Interviewer: How can a small protein grip a surface that mixes greasy side chains, charges and exposed backbone? The target is an N-acetyltransferase domain-containing protein from Fusobacterium necrophorum.

Target sequence: MRELTKREIEEKEEYIKTLRGKEEYKFYFSDESLNMPVRAWMDGGYYIDLTEYAGTFFLGAIKLQEEANSFGVVALIRQLVEEYGELCLWCYKENKQSMRFHDTFERSKKWNVKRFVDKKISLIMIERWENEKLGKFKKRI

Starting minibinder: MKKRSGANYLELEFTIYSNKGGKRIRLPVEIPLPLDFSLEELENSKEYLFLLFEVVVKVLRKYLR

The two are predicted to dock like this:
């Protein structure tokens, strides 16, 4: 994944809005009139962005090529969880590919994951393991 | 989500899942609503999605910490 510069993000504003099939939800998350990503990545297979909302970061990913695999996306998620301590992803339940992606994180013992599911959406929160980064206090649910 | 007779507020009900199982959570949320609102229109609205994310992130963060 190649990280886009701030200039590239600004120059591609209309294109990025078109790529985000749910751009109206991004506009309503930040209370800002324009919901631009704070960071973005692109290659021939995926567009990925990061937006700040509700005091945390939301990662969005759009598959650009049908044959692209998600290994680069997973590697980036690991990097960002280590950097920020927590990361959120969400999707509509009708997006079967994204739902399977969320299912994989929920089932994995390698990820510290909590998941919300209702009638329409799935949202996961992925965190660093507490006992490695935050001291001696551990938490199990 | 529920509409209460004579009142303009919602009750959100959702489930949190983790590696150790699911937990159902109910939160009353008071939202100013028109008297003749449609639950279907509300649940499909951007305002509902906005509210849901604000609430869910706070719950997940607090529940995990």
């Amino acid at each position: 994944m190649r990280e886009l510069t701030k200039r590239e993000i600004e120059e591609k504003e209309e294109y990025i809005k078109t790529l985000r099939g749910k751009e109206e939800y991004k506009f309503y998350f930040s209370d800002e009139s324009l919901n631009m990503p704070v960071r973005a990545w692109m290659d021939g297979g995926y567009y990925i962005d990061l937006t700040e909302y509700a005091g945390t970061f939301f990662l969005g990913a759009i598959k650009l090529q049908e044959e692209a695999n998600s290994f680069g996306v997973v590697a980036l998620i690991r990097q960002l969880v280590e950097e920020y301590g927590e990361l959120c992803l969400w999707c509509y339940k009708e997006n079967k590919q994204s739902m399977r992606f969320h299912d994989t994180f929920e089932r994995s013992k390698k990820w510290n994951v909590k998941r919300f599911v209702d009638k329409k959406i799935s949202l996961i929160m992925i965190e660093r393991w507490e006992n490695e980064k935050l001291g001696k206090f551990k938490k199990r649910i | 989500m529920k509409k209460r007779s004579g009142a303009n507020y919602l009750e959100l009900e959702f489930t949190i899942y983790s590696n150790k199982g699911g937990k159902r959570i109910r939160l009353p949320v008071e939202i100013p609503l028109p008297l003749d609102f449609s639950l279907e229109e509300l649940e499909n609205s951007k305002e509902y999605l906005f509210l849901l994310f604000e609430v869910v992130v706070k719950v997940l963060r607090k529940y995990l910490r």

Designer: It needs to cover the nonpolar parts without stranding polar groups. Initially, the binder's second helix lies across target W90, F116, I121 and L123, while its first strand pairs with the backbone of target R115. Every structure and binding outcome here comes from computation rather than experiment.

Interviewer: What do the binder edits N19A, K20A, E54L and R61M do?

Designer: The mutant scores below the starting design, with no reliable placement. Methionine cannot replace R61's salt bridge to target E86 or its hydrogen bond to target G55's backbone, one possible cause.

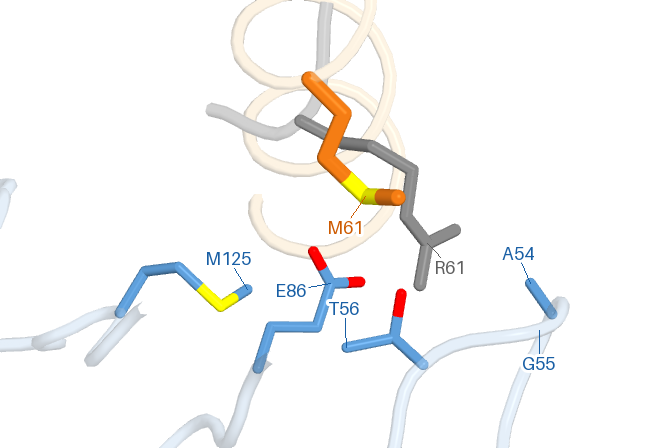
R61M near target G55 and E86, with old side chains gray, new ones orange and target residues blue. The close-ups each come from a single predicted structure, whose polar contacts are dashed; the description keeps to bonds found in a majority of the models.

Interviewer: And E43Q with R61Y?

Designer: The calculation disfavors it and leaves its position uncertain. Both edits remove charges that formed salt bridges, E43 with target K119 and R61 with target E86, so either could matter.

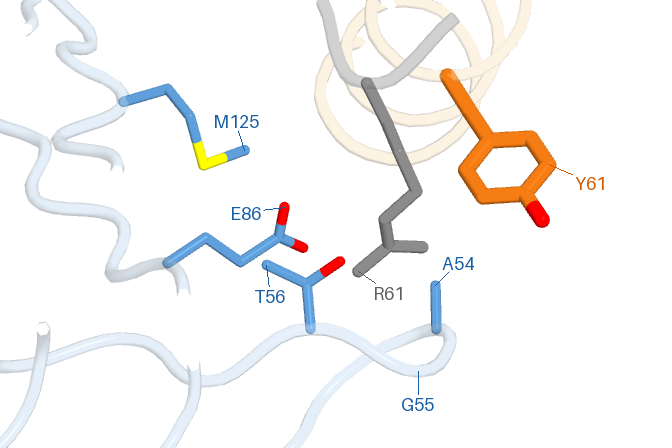
R61Y near target G55 and E86.

Interviewer: What about K46H and E54L?

Designer: That scores about level, so the starting design stays. On the second helix, H46 reaches target F27, while L54 loses glutamate's contact with target Y53 and only grazes A54. These changes may offset each other.

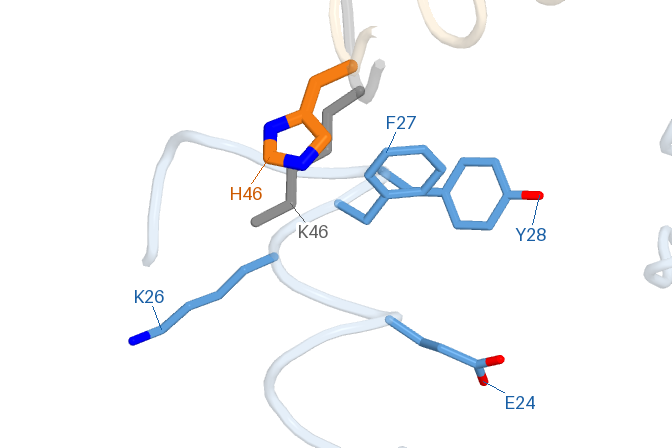
K46H near target E24 and F27.

Interviewer: How do I16L and K46P fare?

Designer: They make a better predicted binder, which becomes the current lead. Strand residue 16 still only brushes target R115, and P46 skims target K26. Proline may suit the start of a helix, but the contacts don't explain the gain.

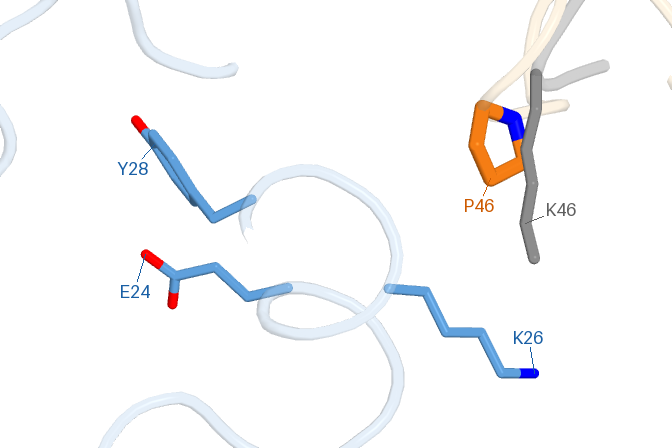
K46P near target E24 and K26.

Interviewer: Next, T15D, N44D, E54A and V57A?

Designer: This mutant scores far below the current lead and finds no dependable pose. The alanines shorten side chains that met target Y53, A54 and T56, and aspartate replaces N44, which hydrogen-bonded to target K120. No single edit is isolated.

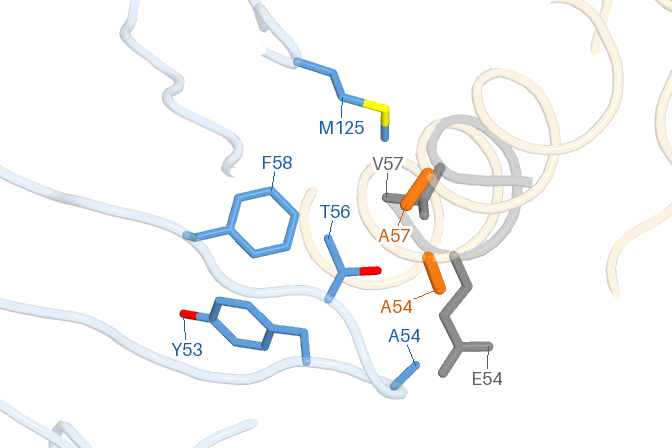
V57A and E54A near target Y53, A54 and T56.

Interviewer: What happens with L60M and L64F?

Designer: Predicted binding is essentially unchanged, and neither edit is kept. Flexible M60 extends beyond target M125 to K114, R115, F116 and L123, and F64 stays against target K114. However, binder R61 loses contact with target M125.

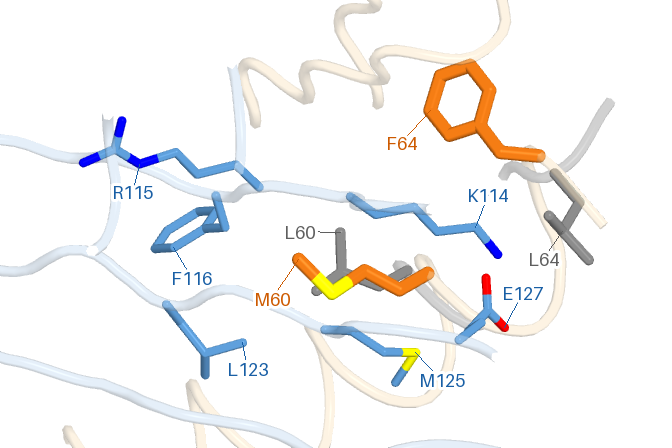
L60M and L64F near target K114, F116 and M125.

Interviewer: And L12K, E47A, F53L and L60M?

Designer: The calculation favors them, and all carry forward. K12 and A47 make no lasting target contact. L53 retains only target W90 from phenylalanine's broad footprint, but M60 again spreads out, and binder L49 gains target W90 and I121. The smaller residue may let its neighbors settle, though credit is shared.

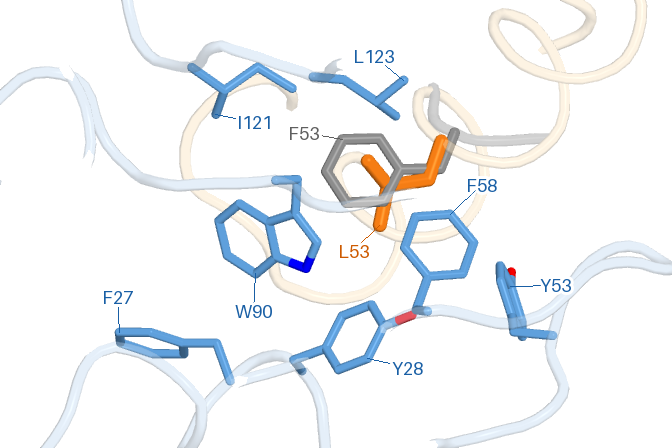
F53L near target Y53, F58 and W90.

Interviewer: How about K20L and L49Y?

Designer: That is a much poorer predicted binder. Loop residue L20 reaches target W129 and K139. Y49 trades target W90 for Y92 and K120, hydrogen-bonding to the lysine, while binder F50 loses target F27. The ring may be too bulky here despite its new contacts.

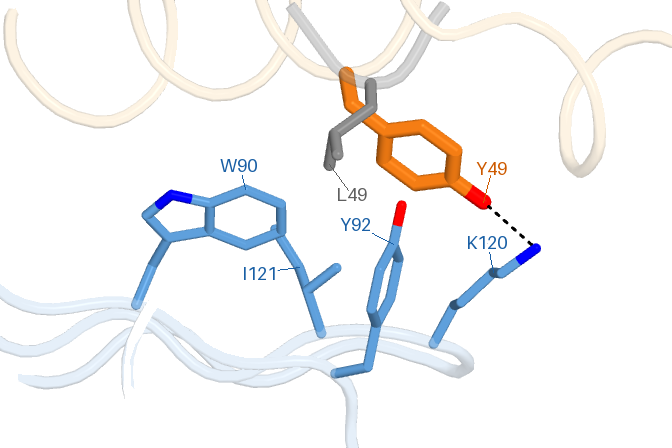
L49Y near target W90, Y92 and K120.

Interviewer: What does L42F do alone?

Designer: It is predicted to strengthen binding and joins the current lead. Neither side chain at this first-helix position steadily touches the target, so any benefit is presumably indirect, perhaps through the binder's own packing.

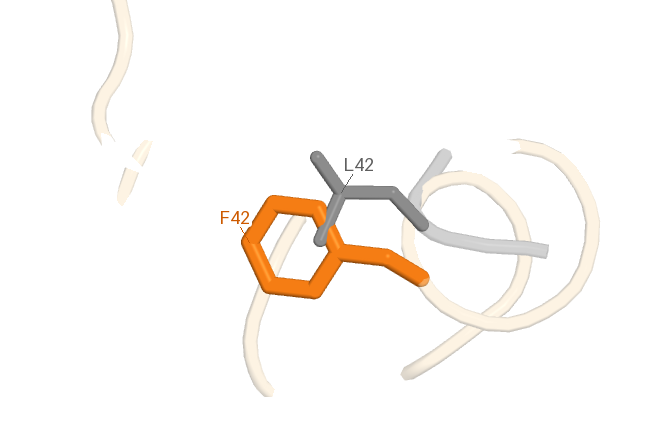
L42F, with no target residue close enough to draw.

Interviewer: And F14D, S18E, K20L and R65Y?

Designer: The calculation strongly disfavors this mutant and cannot place it reliably. Residues 18, 20 and 65 were peripheral, but F14 rested against target F116. Replacing that aromatic contact with a charge is a plausible cause.

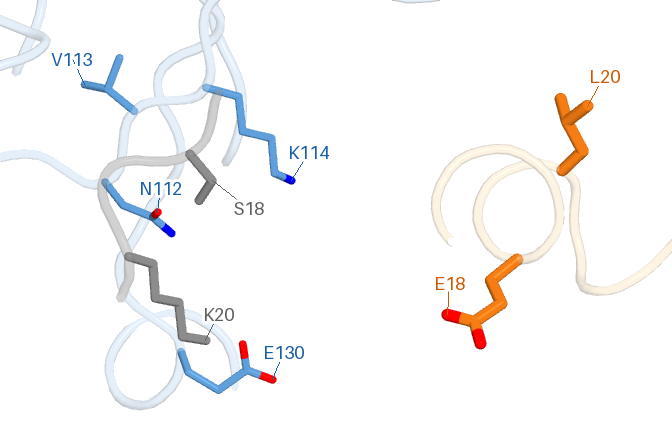
K20L and S18E near target N112, V113 and K114, with the mutant laid onto the earlier design's pose.

Interviewer: What about V56E and L64A?

Designer: They are predicted to weaken binding sharply, and no clear pose emerges. V56 sat against target F116 and L123, where burying a carboxylate should be costly. Alanine also shortens the side chain that met target K114.

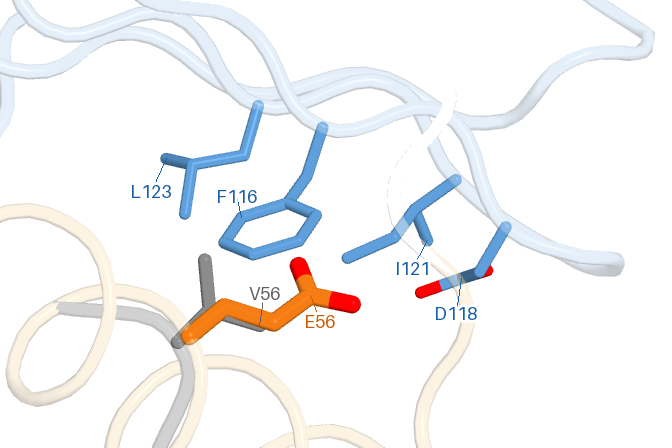
V56E near target F116 and L123.

Interviewer: How do G21K and L49V compare?

Designer: This mutant scores above the current lead and replaces it. Loop residue 21 stays clear of the target. V49 keeps target W90 and Y92 but releases I121, while binder L53 gains target F58 and L123, and binder Y48 meets target K120. A compact residue at 49 may seat the helix better, consistent with the tyrosine result, though both came with other edits.

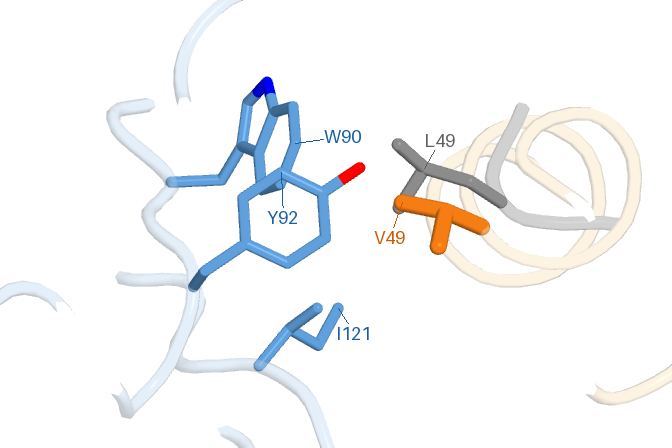
L49V near target W90, Y92 and I121.

Interviewer: And F50I with E54A?

Designer: The prediction hardly moves, so the current lead stands. I50 loses target Y28 and F29 but keeps its contact and backbone hydrogen bond with target Y53. Binder A54 shifts from target A54 to Y53. This edge seems to tolerate smaller nonpolar residues.

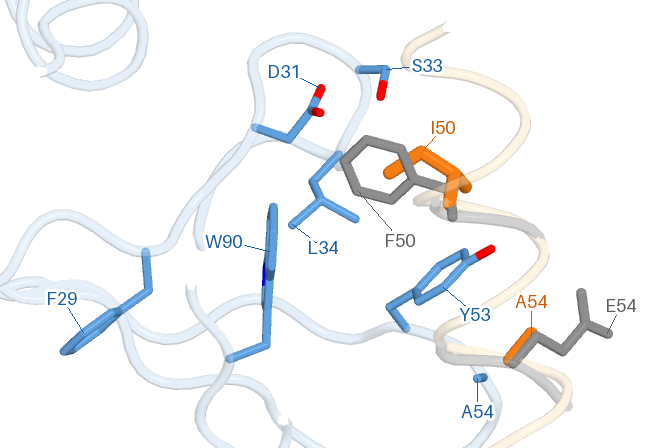
F50I and E54A near target F29, Y53 and A54.

Interviewer: What comes of T15D and E43F?

Designer: They score about the same and are left out. D15 stays peripheral, and F43 preserves the hydrogen bond to target K120, which uses the binder's backbone. A new salt bridge from binder K12 to target D118 brings no evident net benefit.

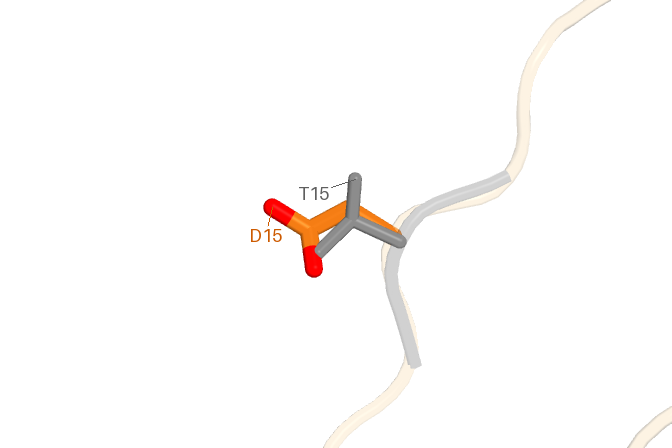
T15D, with no target residue close enough to draw.

Interviewer: Now E11Q, N19K, F50Q and L52F?

Designer: The result is a far poorer predicted binder. N19 hydrogen-bonded to the backbone of target S108, W111 and V113, whereas lysine keeps only S108. Q50 loses target Y28, F52 adds target D118, and Q11 stays clear. Binder L53, V57 and M60 also shed contacts, so both the loop's hydrogen bonds and the helix's fit may suffer.

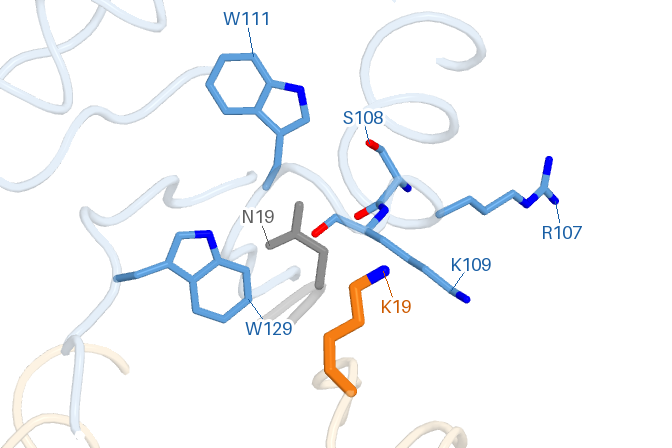
N19K near target S108 and W111, with the old binder laid onto the new pose.

Interviewer: And Y48F with L51R?

Designer: The calculation is indifferent, and neither is adopted. F48 still leans on target K120, suggesting the hydroxyl is dispensable, and residue 51 still only grazes target Y53. Binder R24 loses its salt bridge to target E106 without obvious net cost.

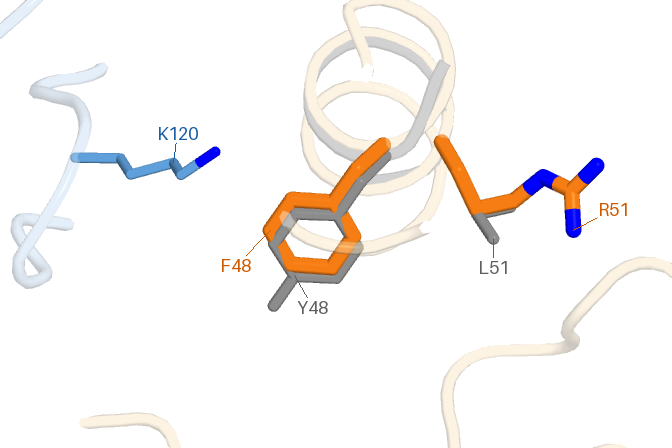
Y48F and L51R near target K120.

Interviewer: What about T15M, Y17W, A47Y and M60Q?

Designer: That mutant is heavily disfavored, with no trustworthy pose. Residues 15 and 47 had little or no target contact. Glutamine puts a polar amide where M60 met target F116, L123 and M125, and tryptophan enlarges Y17, which touched target E106 and paired with R115. Either could be responsible.

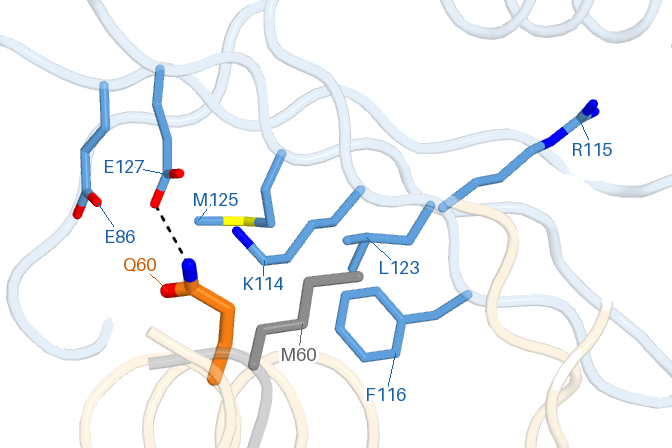
M60Q near target F116, L123 and M125.

Interviewer: Which design comes out best overall?

Designer: The one carrying L12K, I16L, G21K, L42F, K46P, E47A, L49V, F53L and L60M. It scores far above the start, with a confidently predicted interface.

Its sequence: MKKRSGANYLEKEFTLYSNKKGKRIRLPVEIPLPLDFSLEEFENSPAYVFLLLEVVVKVMRKYLR

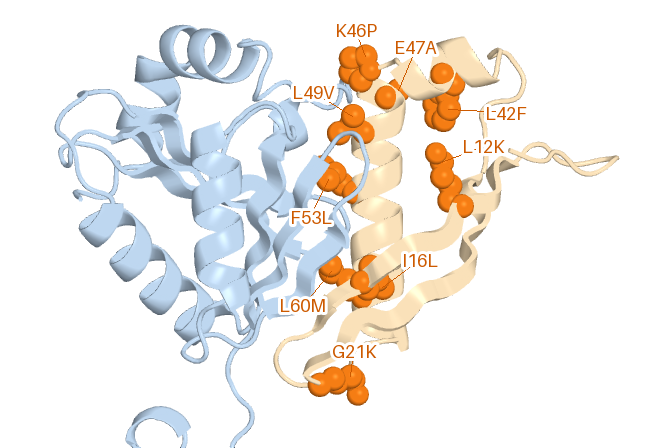
The final complex, with the target pale blue, the binder pale orange and side chains that differ from the start as orange spheres.

Interviewer: So what does this target want from a binder?

Designer: The predictions favor a helix with moderately sized nonpolar side chains. Binder V49 and L53 cover target W90, while L52, V56, V57 and M60 cover the surface around target F116, L123 and M125. Alongside, binder F14 and L16 meet target F116, and F50 meets the aromatic edge at target Y53.

Polar groups border this core. Binder Y17 pairs with target R115's backbone, N19's short amide suits the backbone around target S108 to V113, and R61 reaches target G55 and E86. Away from the interface, the calculation prefers phenylalanine to leucine at binder position 42.

The predictions argue against charged or polar replacements at binder positions 14, 56 and 60, a bulky ring at 49, and losing N19 or R61, although each warning comes from combined edits. Extra contacts alone do not ensure a better predicted binder.